# A helical minibinder against a recombinase domain-containing protein

The site on this recombinase domain-containing protein from Eubacteriales poses a problem of mixed chemistry. Aromatic and aliphatic side chains lie beside a glutamine, a lysine and several carboxylates, so a binder must cover greasy surface while accommodating polar groups that are costly to take out of water. All structures here are models, and every effect on binding is a prediction drawn from them, not a measurement.

Target sequence: MGVPYGYYIAPNGHVAIDQEKANIVRMIYQQYLSGMSLGGIADFLFKSNIPSPKGKDRWTQPVLSNLLSNQKYIGYIVGFDDFFLVQGEKSRRSNIDEDTHQRKATRYNSQSVLSGLLVCAECGHNYRRITRPSGEIVWRCANRVEHGKKFCQHSPSISEDRIKEVLCEKLGLSTFDGDEIKNKVDVILVQSDGSLQIELQCAEHFEMLSN

Starting binder, 75 residues: NREEELEEAYEELRRFIREFQRFFMELRAELFNSGDPEVQRELDREMEVTIRAIGIMMKLLRELRRMIREARRRQ

Co-folded model of the target and the binder:
């Protein structure tokens, strides 16, 4: 009986991790999560002279897809969080690929993405987008705007540019990407000091249990 | 109070998820130690059920976190 790519059977008969191949598995997971297509990942592996599990020059997309859904990697080579993020991304791409081959009609601009994610840390209400007379776009706690200071005393106004900057920094993005934000961010808590606490989907780190 | 009850439920569900993760890891270790293909297929099926349950519980945990935030806004 064989074991999945990234593992091997040691001379003592136990399954062990092939660290070089395990790193390739981790890389494939991260490239997929970063937005690369299966074809793009296959091209990268080919150009990097990384042979397929069966020793071929090129990895195939079915092999990559099966690797990305293989539950035998969880807990030793990839974490639970990354595994579930990959399954969500596979489902998202299936819906897009099935409909139009692209995401042209479903463009997640900052207004649509942020309106559901920004939450006041004090009162728990959503933030609302406001255009100031200067043209500056800011976000304010809806509760404070509608009901006044006695219902939300310390919620800050925060600029959309600042929100985008913090999100890009947290997610390692060079520019705002509404699809990445929607897929990876669970909630953005706006603290009274103006800081943003970004909670990611699957934000609980369910580490390998050692106890 | 409502917030405290939700926080307690949240922590209980977290503990339950960790127990299921431990059980999953035990199933996988047994699968790797088995040489019998029929036993391996059964363990793989149990792993699939277990990982699906973990995924559902993680979604519930996110809903509990949202409910806790909502409860806090009423204080």
């Amino acid at each position: 009986m064989g074991v999945p790519y990234g593992y091997y059977i040691a001379p003592n008969g136990h399954v062990a991790i092939d660290q070089e191949k395990a790193n390739i598995v981790r890389m494939i997971y991260q490239q997929y999560l970063s937005g690369m297509s299966l074809g793009g990942i296959a091209d990268f592996l080919f150009k990097s002279n990384i042979p397929s599990p069966k020793g071929k020059d090129r990895w195939t997309q079915p092999v990559l897809s099966n690797l990305l859904s293989n539950q035998k990697y969880i807990g030793y080579i990839v974490g639970f969080d990354d595994f579930f993020l990959v399954q969500g991304e596979k489902s998202r791409r299936s819906n897009i690929d099935e409909d139009t081959h692209q995401r042209k009609a479903t463009r997640y601009n900052s207004q649509s993405v942020l309106s559901g994610l920004l939450v006041c840390a004090e009162c728990g209400h959503n933030y609302r987008r406001i255009t100031r007379p200067s043209g500056e776009i800011v976000w304010r706690c809806a509760n404070r705007v509608e009901h006044g200071k006695k219902f939300c005393q310390h919620s800050p106004s925060i600029s959309e540019d600042r929100i985008k900057e913090v999100l890009c920094e947290k997610l390692g993005l060079s520019t705002f990407d509404g699809d990445e934000i929607k897929n990876k961010v669970d909630v953005i808590l706006v603290q009274s000091d103006g800081s943003l606490q970004i909670e990611l989907q699957c934000a609980e780190h369910f580490e390998m249990l050692s106890n | 109070n409502r917030e405290e009850e939700l926080e307690e439920a949240y922590e209980e569900l977290r503990r339950f998820i960790r127990e299921f993760q431990r059980f999953f890891m035990e199933l996988r270790a047994e699968l790797f130690n088995s040489g019998d293909p029929e036993v391996q297929r059964e363990l793989d099926r149990e792993m699939e059920v277990t990982i699906r349950a973990i995924g559902i519980m993680m979604k519930l945990l996110r809903e509990l976190r949202r409910m806790i935030r909502e409860a806090r806004r009423r204080q």

At the start, two binder helices lie across the target's Ile74, Phe80 and Phe84. On one side they reach its Gln71, Lys72, Tyr76 and Tyr7, and on the other its Phe206 and an acidic flank around Asp186 and Glu204.

## The borders of the site: target Tyr7, Gln71 and Glu204

Phe32Tyr, on helix 1, is predicted to be harmful. The phenylalanine rests against the target's Tyr7, Val15 and Lys72, whereas the mutant cannot be placed reliably on the target. The added hydroxyl may be hard to accommodate, but there are no trustworthy new contacts to confirm this. The starting design remains the running best.

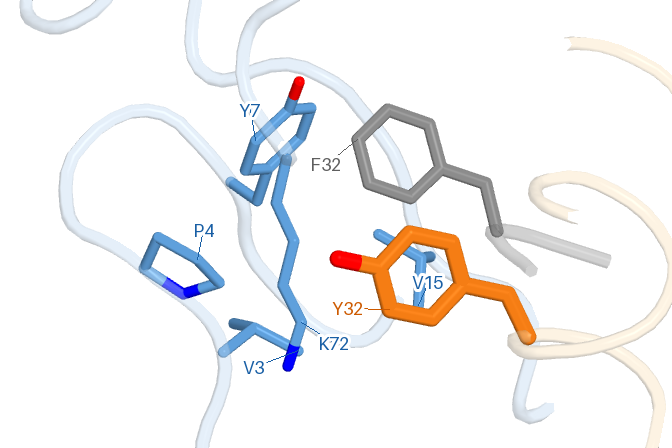
Phe32Tyr beside target Tyr7, Val15 and Lys72, with the old side chain in gray, the new one in orange and target residues in blue. Only one of the repeated predictions is pictured each time, with dashes for its possible hydrogen bonds; a bond that most other predictions lack is treated as absent in the text.

With Glu48Thr, on helix 2, predicted binding is stronger, and the mutant becomes the running best. The glutamate only grazes the target's Gln71, while threonine hydrogen-bonds to it. A short, neutral side chain probably meets this amide more easily than a long, charged one. Elsewhere, binder Arg73 trades target His125 for Val119, and binder Met58 leaves target Cys202.

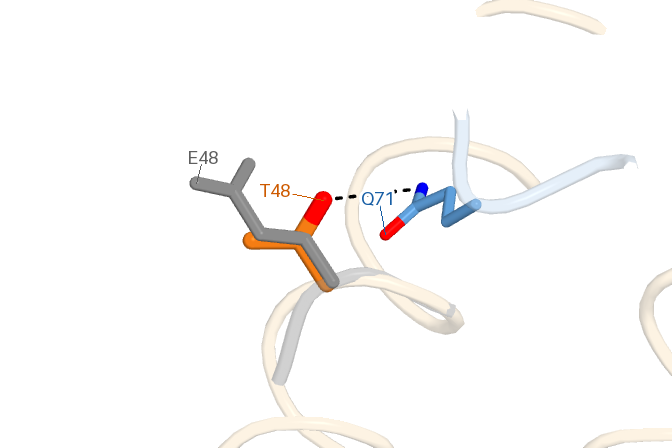
Glu48Thr beside target Gln71, with the old binder superimposed on the new pose.

Tyr10Phe, on helix 1, is predicted to be harmless but no improvement, so tyrosine stays. Removing the hydroxyl removes a hydrogen bond to the target's Glu204 and leaves the ring without a steady partner. That bond seems to be worth little, perhaps because water serves the carboxylate equally well.

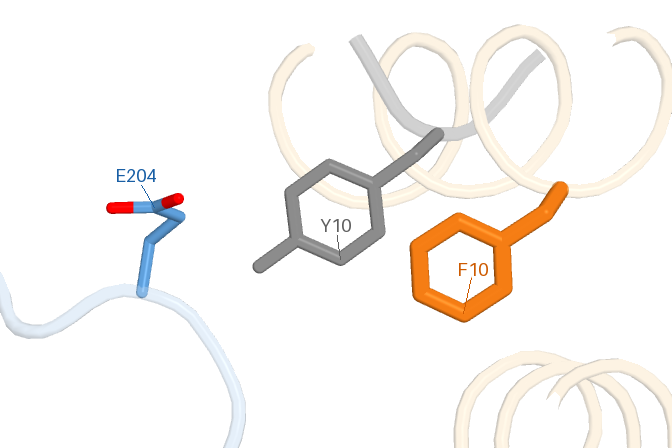
Tyr10Phe beside target Glu204.

## The hydrophobic center and its surroundings

Gly55Met, on helix 2, underperforms the running best in silico and is dropped. Glycine hardly reaches the target's Phe84, and methionine lies against it, but binder Arg69 loses its salt bridge to target Glu199. The extra bulk may disturb the seating of the helix.

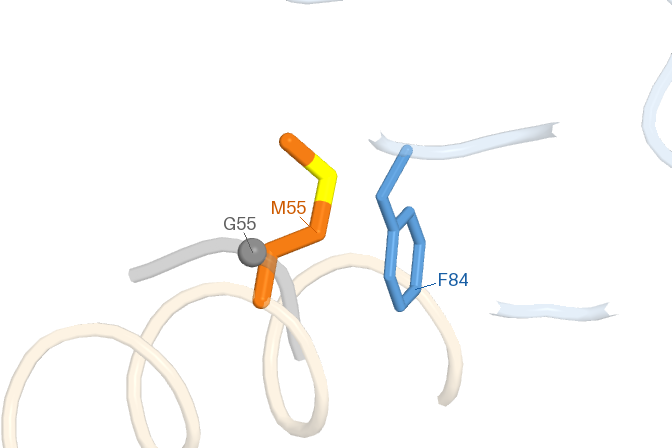
Gly55Met beside target Phe84.

Predicted binding is much weaker for Ile54Lys + Arg65Glu, both on helix 2, and neither is kept. In the running best, Ile54 covers the target's Phe80 and Phe84, and Arg65 pairs with its Glu204. The mutant has no dependable bound arrangement. A charge against aromatic rings and a carboxylate facing an acidic flank are both plausible liabilities, but their effects cannot be separated.

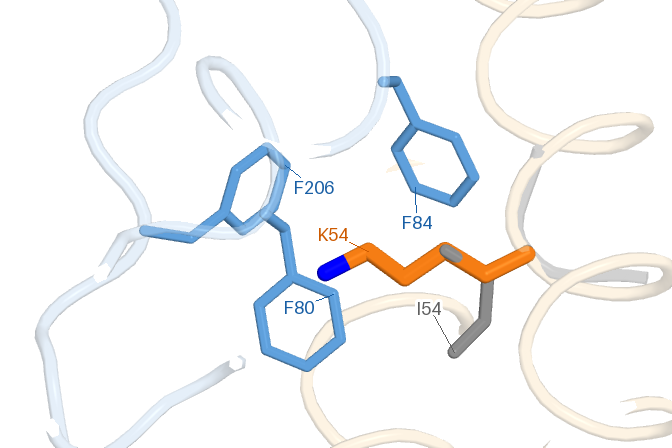
Ile54Lys with target Phe80, Phe84 and Phe206, the mutant superimposed on the earlier design's pose.

Phe24Gln + Phe32Trp, on helix 1, is predicted to be harmful and is set aside. Phe24 sits against the target's Gln71, Ile74 and Phe80, whereas glutamine merely brushes the last two. Trp32 retains target Tyr7 and Val15 and exchanges Lys72 for Tyr76. The binder shifts: its Asn33 gains a hydrogen bond to target His14, while its Asp44 and Met47 lose contacts with target Gln71. Lost aromatic packing could be responsible, as could the larger indole.

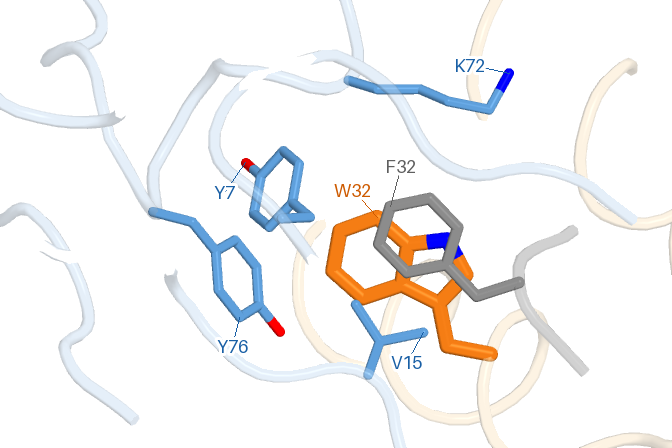
Phe32Trp among target Tyr7, Val15, Lys72 and Tyr76.

Glu63Asp + Glu70Asp leaves predicted binding about the same, and the running best stands. Neither helix 2 position holds a lasting contact with the target before or after, and both keep their charge. A hydrogen bond from binder Arg62 to target Gln201 disappears at no evident cost.

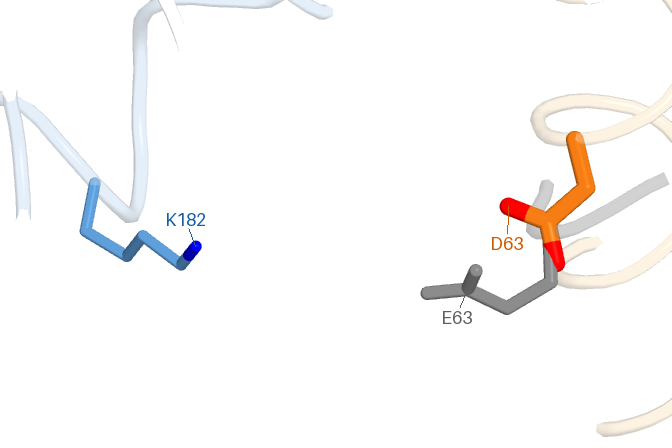
Glu63Asp with target Lys182.

The Ile54Tyr mutant underperforms in silico, so isoleucine stays. Tyrosine contacts the same target rings, Phe80 and Phe84, but binder Met58, a turn along the helix, loses its hold on Phe84. Together with the lysine mutant, this suggests that position 54 suits a compact, nonpolar side chain.

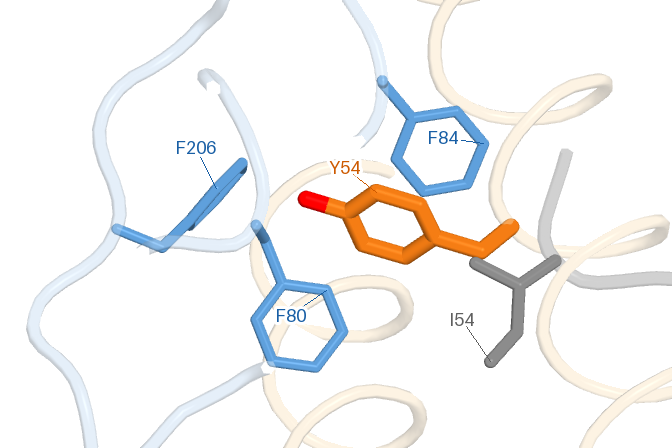
Ile54Tyr with target Phe80, Phe84 and Phe206.

## From the acidic flank to target Gln71

Met47His + Arg69Lys, on helix 2, gives weaker predicted binding and is not carried forward. Methionine lies against the target's Gln71, which histidine scarcely reaches. Arg69 forms salt bridges with target Asp186 and Glu199 and leans on Val187, while lysine only skims the acids. Binder Asp44 also loses a hydrogen bond to target Gln71. Either replacement could be at fault, and new packing of binder Met58 and Leu61 on target Phe206 apparently fails to compensate.

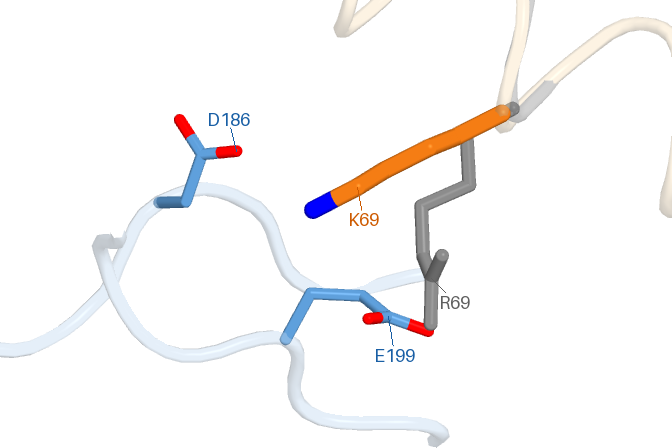
Arg69Lys with target Asp186 and Glu199, the old binder superimposed on the new pose.

Arg14Ile + Ile51Leu outperforms the running best in silico and takes its place. On helix 1, position 14 gives up a salt bridge to the target's Glu204 for a glancing contact with its Phe206. On helix 2, Leu51 keeps target Ile74, Phe80 and Phe84 and adds Phe83. Leucine branches farther from the backbone and may fit this cluster better, although neither replacement is tested alone. The gain comes despite the loss of another salt bridge, from binder Arg69 to target Glu199.

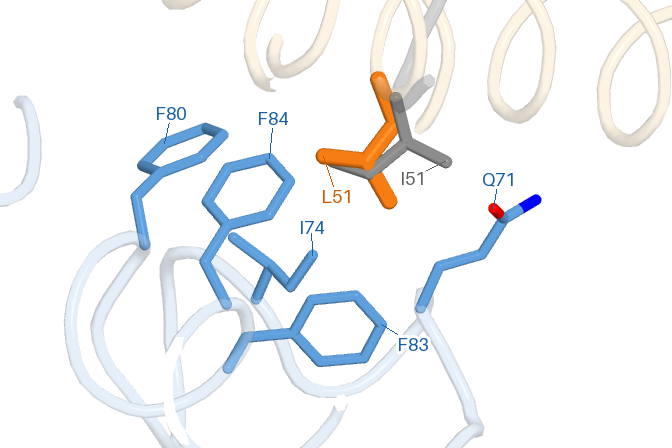
Ile51Leu among target Gln71, Ile74, Phe80, Phe83 and Phe84.

## Around target Lys72, and the far end of helix 2

Ala29Leu + Asp44Gln is predicted to be harmful and is discarded. Ala29, on helix 1, has no regular partner, and leucine makes only marginal contact with the target's Tyr76. Asp44, on helix 2, hydrogen-bonds to target Gln71 through both backbone and side chain, while glutamine sits loosely by Gln71 and Lys72. Losing those bonds is a plausible cause, though the pairing leaves it unproven.

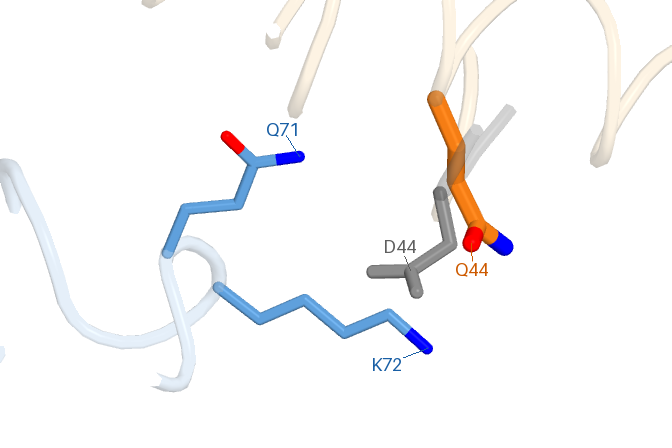
Asp44Gln beside target Gln71 and Lys72.

With Arg28Leu, on helix 1, predicted binding is much stronger, making this the new running best. Arginine hydrogen-bonds to the target's Tyr76 and to the backbone of its Lys72 and Ile74, as well as lying against Lys72 and Tyr76. Leucine keeps only the packing, so the contacts alone do not explain the gain. Probably those bonds never repay the cost of desolvating and immobilizing arginine, whereas leucine covers the ring and the lysine's aliphatic stem cheaply.

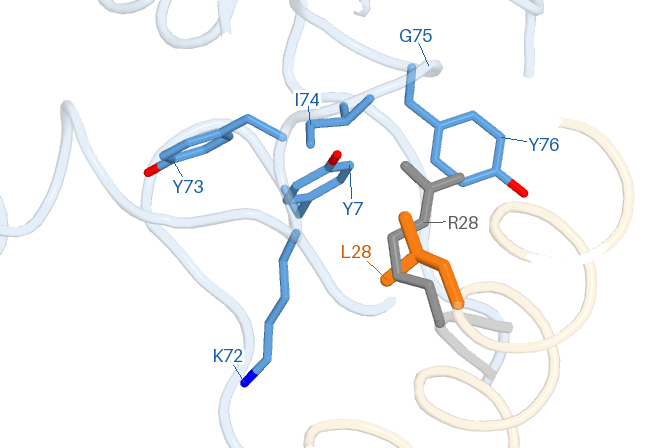
Arg28Leu with target Tyr7 and the stretch from Lys72 to Tyr76.

Leu31Val, a turn farther along, is predicted to be harmless, with no advantage that would carry it forward. Leucine rests on the target's Lys72, and the shorter valine nearly loses touch with it, suggesting that this contact contributes little.

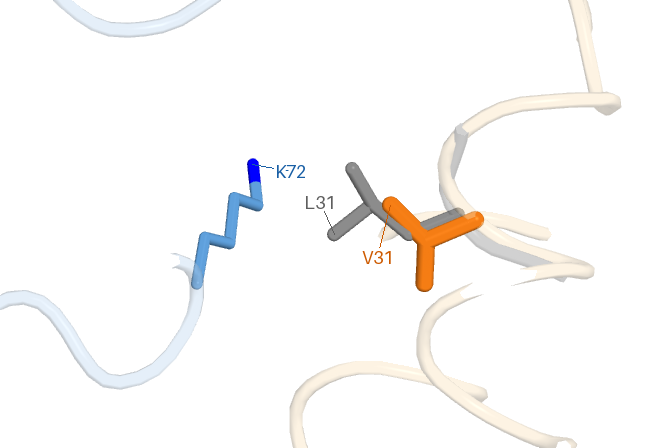
Leu31Val beside target Lys72.

Predicted binding is essentially unchanged by Arg72Lys, near the end of the binder's helix 2, and arginine stays. Neither side chain engages the target steadily, and the charge is preserved. A new contact between binder Gln21 and target Leu209 brings no apparent benefit.

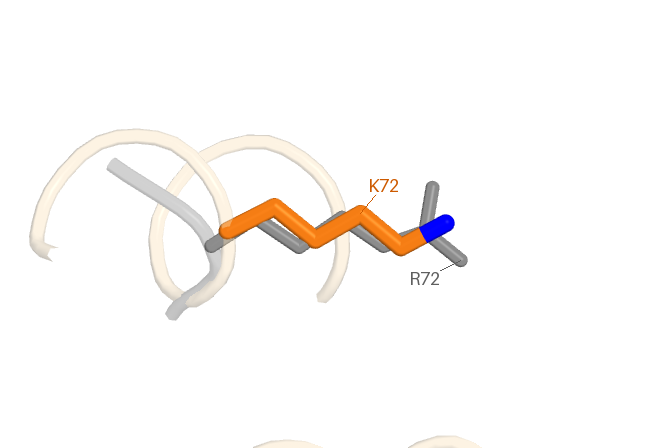
The binder's Arg72Lys, with the old binder superimposed on the new pose and no target residue near enough to draw.

Phe24Tyr + Asp44Gln underperforms in silico, leaving the running best in place. Tyr24 keeps the target's Ile74 and Phe80 and swaps packing against Gln71 for a hydrogen bond to its backbone. Gln44 again lacks the aspartate's bonds to target Gln71, and binder Met47 loses that residue too. Both mutants containing Asp44Gln fare worse, which casts suspicion on it without clearing the tyrosine.

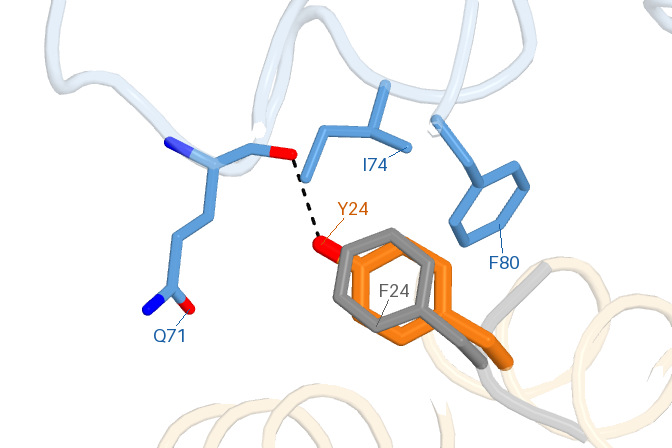
Phe24Tyr with target Gln71, Ile74 and Phe80.

## The whole interface

The best design overall carries Arg14Ile + Arg28Leu + Glu48Thr + Ile51Leu. Its interface is modeled with confidence, and its predicted binding is much stronger than that of the start.

Final sequence: NREEELEEAYEELIRFIREFQRFFMELLAELFNSGDPEVQRELDREMTVTLRAIGIMMKLLRELRRMIREARRRQ

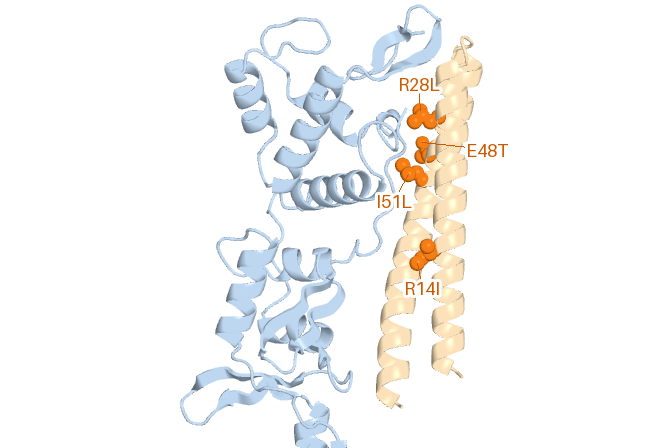
The final complex, with the target in pale blue, the binder in pale orange and side chains that differ from the start as orange spheres.

The predictions favor a nonpolar binder face with side chains of well-matched size. Leu28, against target Lys72 and Tyr76, has the clearest support. Binder Phe24, Met25, Leu51, Ile54 and Met58 cover the target's cluster of Ile74, Phe80, Phe83 and Phe84, and binder Phe32 covers its Tyr7 and Val15. Target Gln71 appears best served by short hydrogen-bonding partners, the binder's Thr48 and probably Asp44, with Met47 alongside. Binder Arg65 and Arg69 complement the acidic flank at target Asp186, although neither is tested alone.

The models disfavor arginine at binder position 28, tyrosine at 32 or 54, and methionine at 55. With less certainty, since these come in pairs, they also disfavor more polar residues at 24 or 47, glutamine at 44, lysine at 54 and an acid at 65. On this surface, an extra hydrogen bond or a bulkier side chain is no guarantee of stronger predicted binding.